Q: What is the target, and where does the binder sit on it?

A: It is a bacterial DUF4911 domain-containing protein. A 70-residue minibinder lays two helices against a helical surface where tyrosines and aliphatic side chains mix with charged ones.

Q: Here is the target sequence: MLIAVITNRWRRSVIQCRTVSRYVRLDRKDISYVRYVFEGYDGVANVTTVDGLRAVVKVTAVPDFVDVVDGIIEALSREIRCELLS

And the starting binder: SPSPEEIMRRLRQELERLREGHARRLERERRRFAGGDDEELAQRVLRANSIIFADRARAIRARLRAVAAQ

Co-folded model of the target and the binder:
């Protein structure tokens, strides 16, 4: 009884992970560059192109890594058009 | 709440993981772009990652100094 309750709470905690997304406007020429930069941070974030014509990408991370993602976006914004939309 | 000693231990571990991750990223990038035609992209990515690493390492070291001064 007690062991099963402890195990179930532990399993529930693992299952309830959530993600946070950042939408970023780039220049079209920079999409592959930005993807390559984030790909170098294996396990931190996933980058998806959501509007190739308007050059909007979605950066998805677990909450623990959002500060890393925001730091990368800030560093890139000093070099390229890299506008945080949401 | 964690003690200052525990906070510093965690920050030192984070800095070590950051250094190790940066070394792995550099090596992966060298392999990924080795023999490739897009040297300009490779150099640009390398520069971006070096800047990001320096910024993150600086922030961790500043946190270490602040905790040590308590």
């Amino acid at each position: 009884m007690l062991i099963a309750v402890i195990t179930n709470r532990w399993r529930r905690s693992v299952i309830q992970c959530r993600t946070v997304s950042r939408y970023v406007r780039l220049d079209r020429k920079d999409i592959s560059y930005v993807r390559y930069v984030f790909e170098g941070y294996d396990g931190v974030a996933n980058v998806t192109t959501v509007d190739g014509l308007r050059a909007v990408v979605k950066v998805t991370a677990v909450p623990d890594f959002v500060d890393v993602v925001d730091g990368i976006i800030e560093a890139l914004s000093r070099e390229i058009r890299c506008e945080l939309l949401s | 709440s964690p003690s200052p000693e525990e906070i510093m231990r965690r920050l030192r571990q984070e800095l070590e993981r950051l250094r190790e991750g940066h070394a792995r990223r550099l090596e992966r990038e060298r392999r990924r772009f080795a023999g490739g035609d897009d040297e300009e992209l490779a150099q640009r990515v390398l520069r971006a990652n070096s800047i990001i690493f320096a910024d993150r390492a600086r922030a961790i070291r500043a946190r270490l100094r602040a905790v040590a001064a308590q």

What kind of evidence is there?

A: Every structure and binding effect here is predicted by computation, with no experimental measurement.

Q: The first step is Val45Lys. In the binder's second helix, Val45 rests against target Tyr33 and Val37. What happens?

A: Predicted affinity falls sharply, and no reliable pose emerges. A charged side chain probably suits this hydrophobic patch poorly.

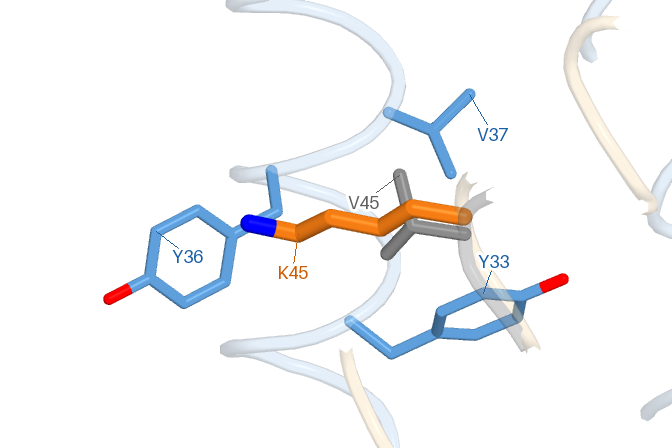
Val45Lys overlaid on the parent pose, with the old side chain gray, the new one orange, and target Tyr33, Tyr36 and Val37 blue. Each close-up shows one of several predicted models, with close polar atoms joined by dashes; the text goes by what most predictions agree on, which may be fewer bonds.

Q: What about Ala48Met, one turn along, where alanine touches target Tyr33?

A: It outperforms the start by a wide margin in silico and becomes the parent sequence. Methionine reaches target Val37, Ala75, Leu76 and Glu79, apparently filling space that alanine leaves empty.

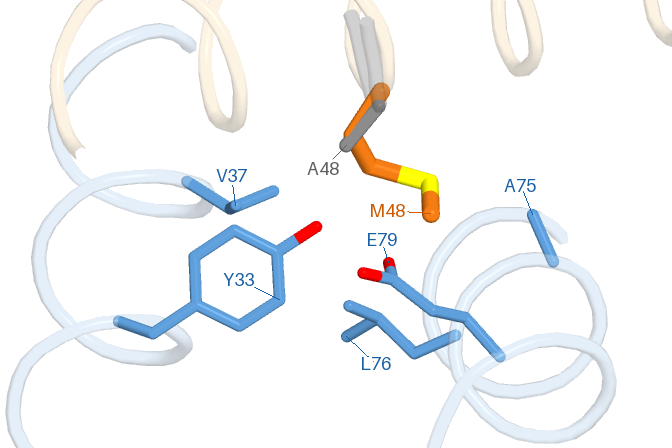
Ala48Met with target Tyr33, Val37, Ala75, Leu76 and Glu79.

Q: And Met48Tyr, among those same target residues?

A: That is far inferior by the score, with no dependable placement of the binder. The space may accept a flexible chain but not a rigid ring.

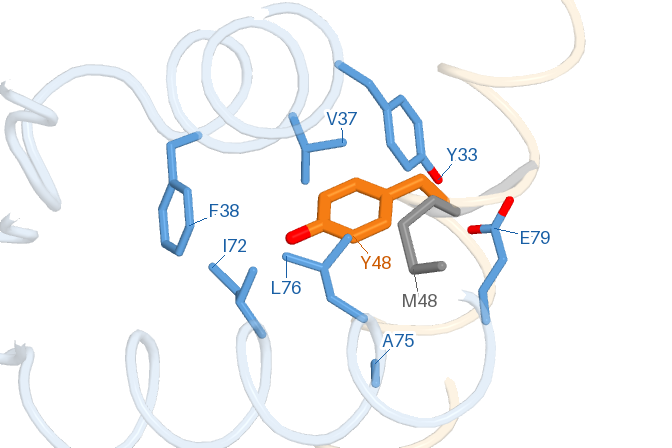
Met48Tyr on the parent pose, near target Val37, Ala75, Leu76 and Glu79.

Q: How does Gln13Leu+Asn49Met fare? Binder Gln13 has no lasting target contact, and Asn49 only grazes target Val37 and Tyr41.

A: Predicted affinity rises, and both substitutions are carried forward. Met49 lies against target Tyr41 and makes a backbone hydrogen bond to it, while binder Glu29 gains contact with target Gly40. Leu13 stays off the interface, so methionine is the likelier contributor, though neither is tested alone.

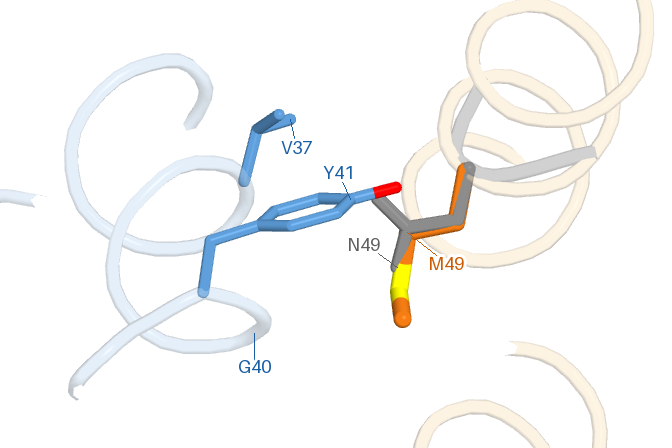
Asn49Met with target Val37, Gly40 and Tyr41.

Q: Binder Val45 now touches target Tyr33, Tyr36 and Val37. What does Val45Ala do?

A: It underperforms the parent sequence in silico. Alanine keeps the other contacts but loses target Tyr33, presumably because it is too short.

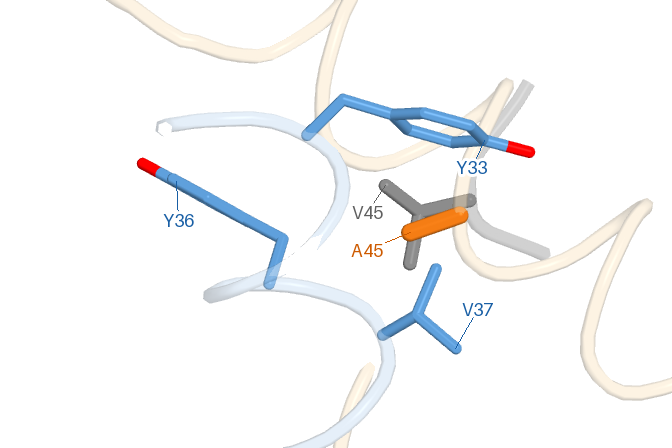
Val45Ala with target Tyr33, Tyr36 and Val37.

Q: Binder Asp55 forms a salt bridge with target Arg78 but sits near the like charge of target Glu74. What about Asp55Gln?

A: It is computed to be strongly unfavorable, and the pose becomes uncertain. Losing the salt bridge probably outweighs any relief from repulsion.

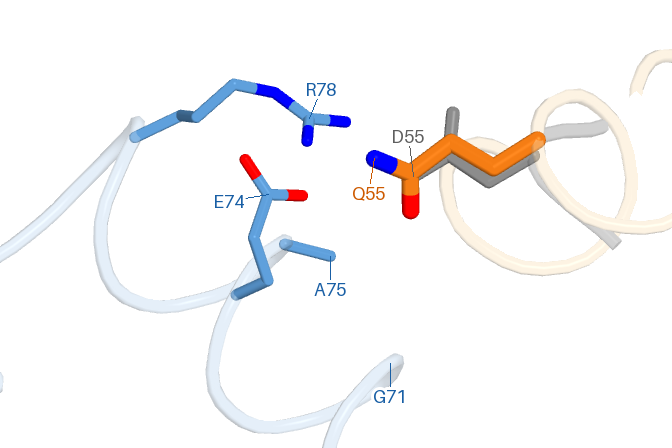
Asp55Gln on the parent pose, near target Glu74, Ala75 and Arg78.

Q: Next is Arg44Leu+Ile52Leu. The arginine pairs with target Asp30 and Glu79 and leans on Tyr33; the isoleucine touches target Tyr41 and Ile72.

A: Predicted affinity drops steeply, leaving no trustworthy pose. Leucine cannot replace the salt bridges, but the changed shape at binder position 52 could also matter.

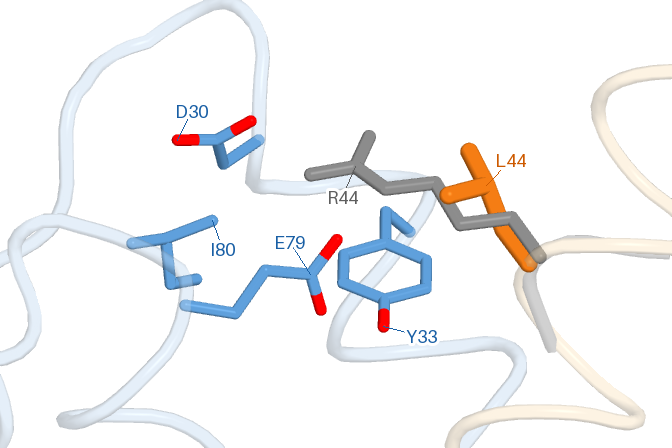
Arg44Leu on the parent pose, near target Asp30, Tyr33 and Glu79.

Q: In the binder's first helix, Glu29 lies against target Gly40. What comes of Glu29Trp?

A: It is about level by the score, so the parent sequence stays. Tryptophan meets target Tyr36 while binder Met49 loses its contacts with target Tyr41, changes that may cancel.

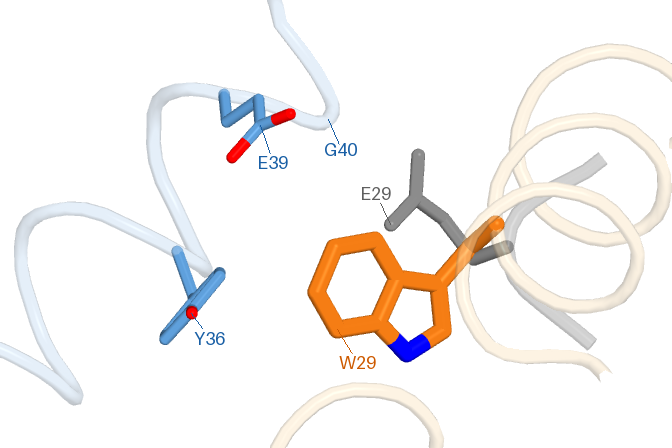
Glu29Trp with target Tyr36, Glu39 and Gly40.

Q: And Met49Phe, replacing the methionine beside target Tyr41?

A: Predicted affinity is essentially unchanged, and methionine is retained. The ring covers target Val37, Gly40 and Tyr41 without the backbone hydrogen bond, suggesting that either large hydrophobic residue serves.

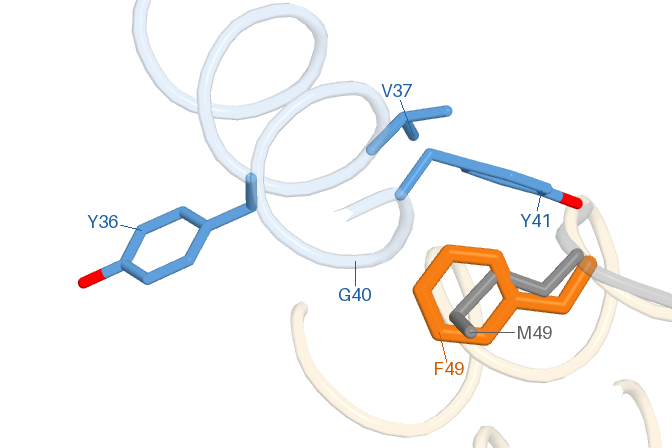
Met49Phe with target Val37, Gly40 and Tyr41.

Q: What does Asp55Ser do to the partner of target Arg78?

A: The variant is inferior by the score. Serine makes no persistent target contact, which again points to the value of the salt bridge.

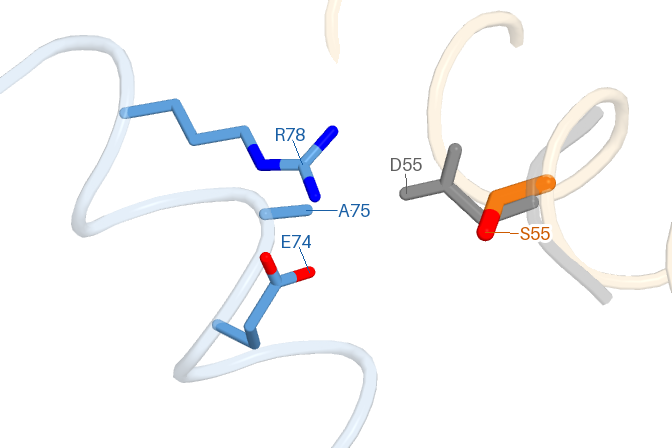
Asp55Ser with target Glu74, Ala75 and Arg78.

Q: How about Arg44Tyr, where arginine contacts target Asp30, Tyr33 and Glu79?

A: It underperforms badly in silico, and the binder cannot be placed with confidence. Lost charge pairing is a plausible cause.

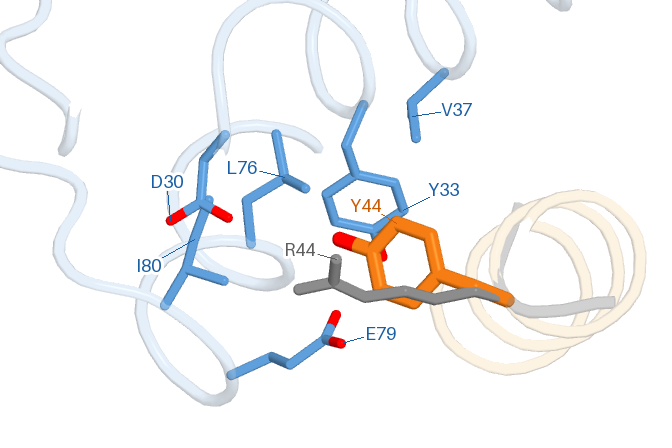
Arg44Tyr on the parent pose, near target Asp30, Tyr33, Glu79 and Ile80.

Q: Glu29Asp+Asp55Pro changes the residues facing target Gly40 and Arg78, respectively. What follows?

A: The pair is computed to be highly unfavorable, with no settled pose. Proline removes the salt bridge and may distort the second helix, although its effect cannot be separated from that of Glu29Asp.

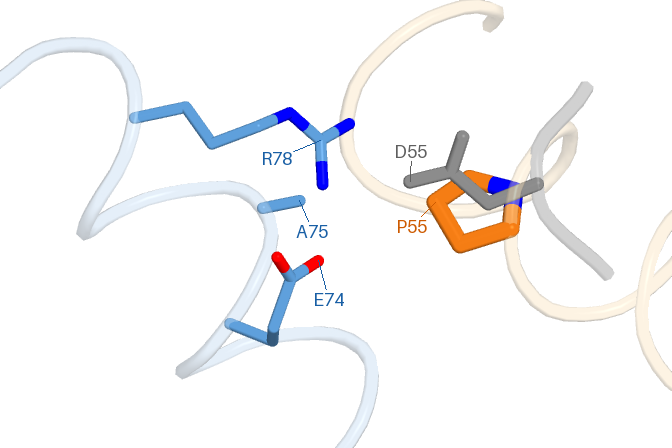
Asp55Pro on the parent pose, near target Glu74, Ala75 and Arg78.

Q: What about Arg25Gln+Leu41Tyr? Binder Arg25 hydrogen-bonds to the backbone of target Gly40 and touches target Tyr41; binder Leu41 rests on target Tyr33 and Tyr36.

A: Predicted affinity falls. Both new residues keep those contacts, and the new tyrosine adds hydrogen bonds to target Ser32 and Tyr33. Binder Glu29 loses its contact and Met49 its hydrogen bond, but the contacts do not clearly explain the decline.

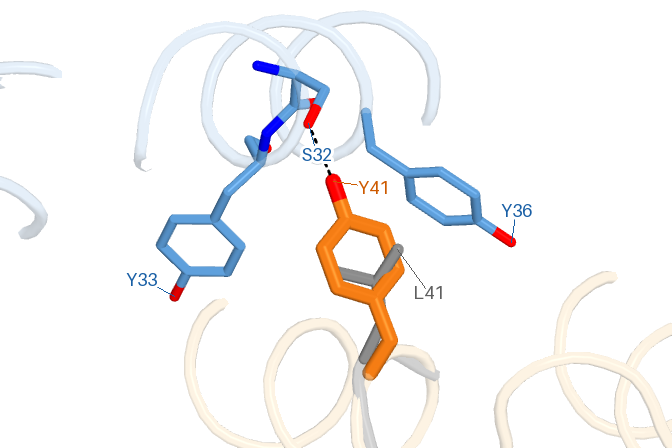
Leu41Tyr with target Ser32, Tyr33 and Tyr36.

Q: And Glu29Gln, at the glutamate touching target Gly40?

A: It is superior by the score and becomes the parent sequence. Glutamine hydrogen-bonds to target Glu39 and the backbone of Tyr36. Binder Arg32 gains a bond to the backbone of target Glu39 and a salt bridge with Asp42, while binder Arg25 and Arg28 lose their bonds to target Gly40. A neutral hydrogen-bond donor likely suits this acidic edge better than another negative charge.

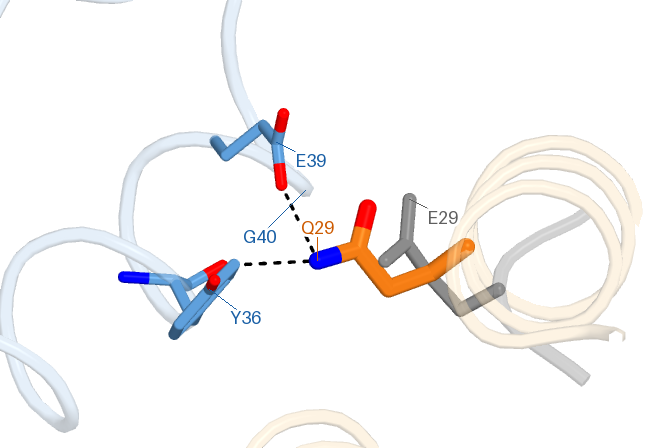
Glu29Gln with target Tyr36, Glu39 and Gly40.

Q: What does Val45Met do where valine meets target Tyr33, Tyr36 and Val37?

A: Predicted affinity falls a long way. Methionine misses target Tyr33, and the new hydrogen bonds from binder Gln29 and Arg32 disappear. With lysine and alanine also unfavorable, valine's compact, branched shape seems to matter.

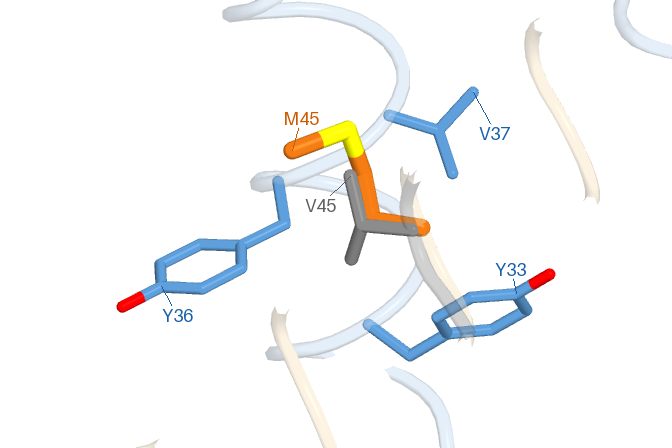
Val45Met with target Tyr33, Tyr36 and Val37.

Q: Binder Arg44 now touches target Tyr33 and pairs with Glu79. How does Arg44Phe compare?

A: It underperforms in silico. The ring contacts target Tyr33, Val37, Leu76 and Ile80, but the salt bridge goes, as do the hydrogen bonds from binder Gln29 and Arg32. The added packing apparently does not compensate.

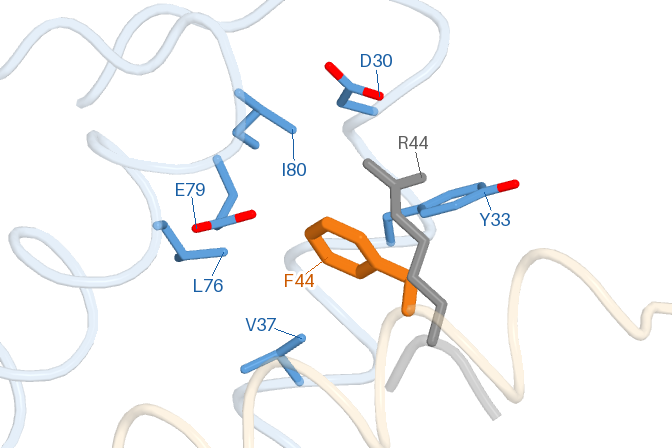
Arg44Phe with target Tyr33, Val37, Leu76, Glu79 and Ile80.

Q: And Arg25Phe, where arginine lies against target Tyr41?

A: By the score it is greatly inferior. Phenylalanine touches target Gly40 instead, and the same Gln29 and Arg32 hydrogen bonds are lost. The ring may shift how the binder's first helix sits.

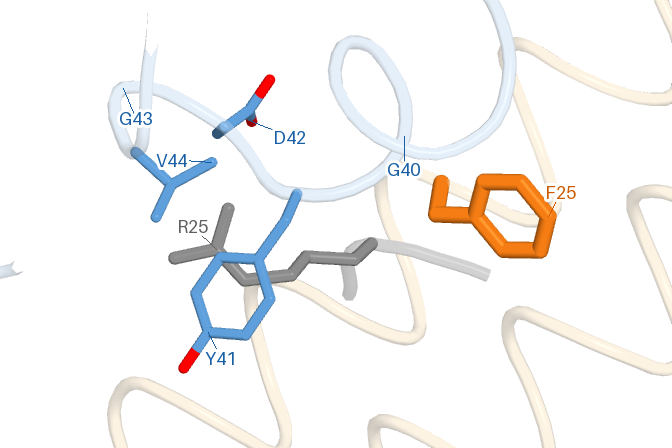
Arg25Phe with target Gly40, Tyr41 and Asp42.

Q: Which design is best overall?

A: The one carrying Gln13Leu+Glu29Gln+Ala48Met+Asn49Met, which far outperforms the start in silico and has a confidently predicted interface. Its sequence is: SPSPEEIMRRLRLELERLREGHARRLERQRRRFAGGDDEELAQRVLRMMSIIFADRARAIRARLRAVAAQ

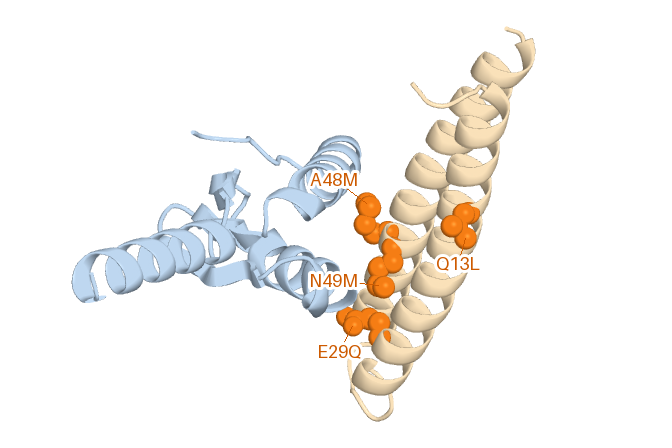
The final complex, with the target pale blue, the binder pale orange, and side chains that differ from the start as orange spheres.

Q: What does this target want from a binder?

A: The predictions favor a closely fitted hydrophobic center on the binder's second helix: valine at 45 against target Tyr33, Tyr36 and Val37, methionine at 48 reaching target Ala75 and Leu76, and methionine or phenylalanine at 49 over target Tyr41. Binder Leu41 and Ile52 extend that surface, though neither is varied alone.

Around it they favor complementary polar residues: arginine at 44 for target Glu79, aspartate at 55 for target Arg78, and glutamine at 29 with binder Arg32 for target Glu39. Arginine is preferred to phenylalanine at 25.

They disfavor charge or a change of size at 45, tyrosine at 48, and giving up the salt bridges at 44 and 55, even in exchange for more packing.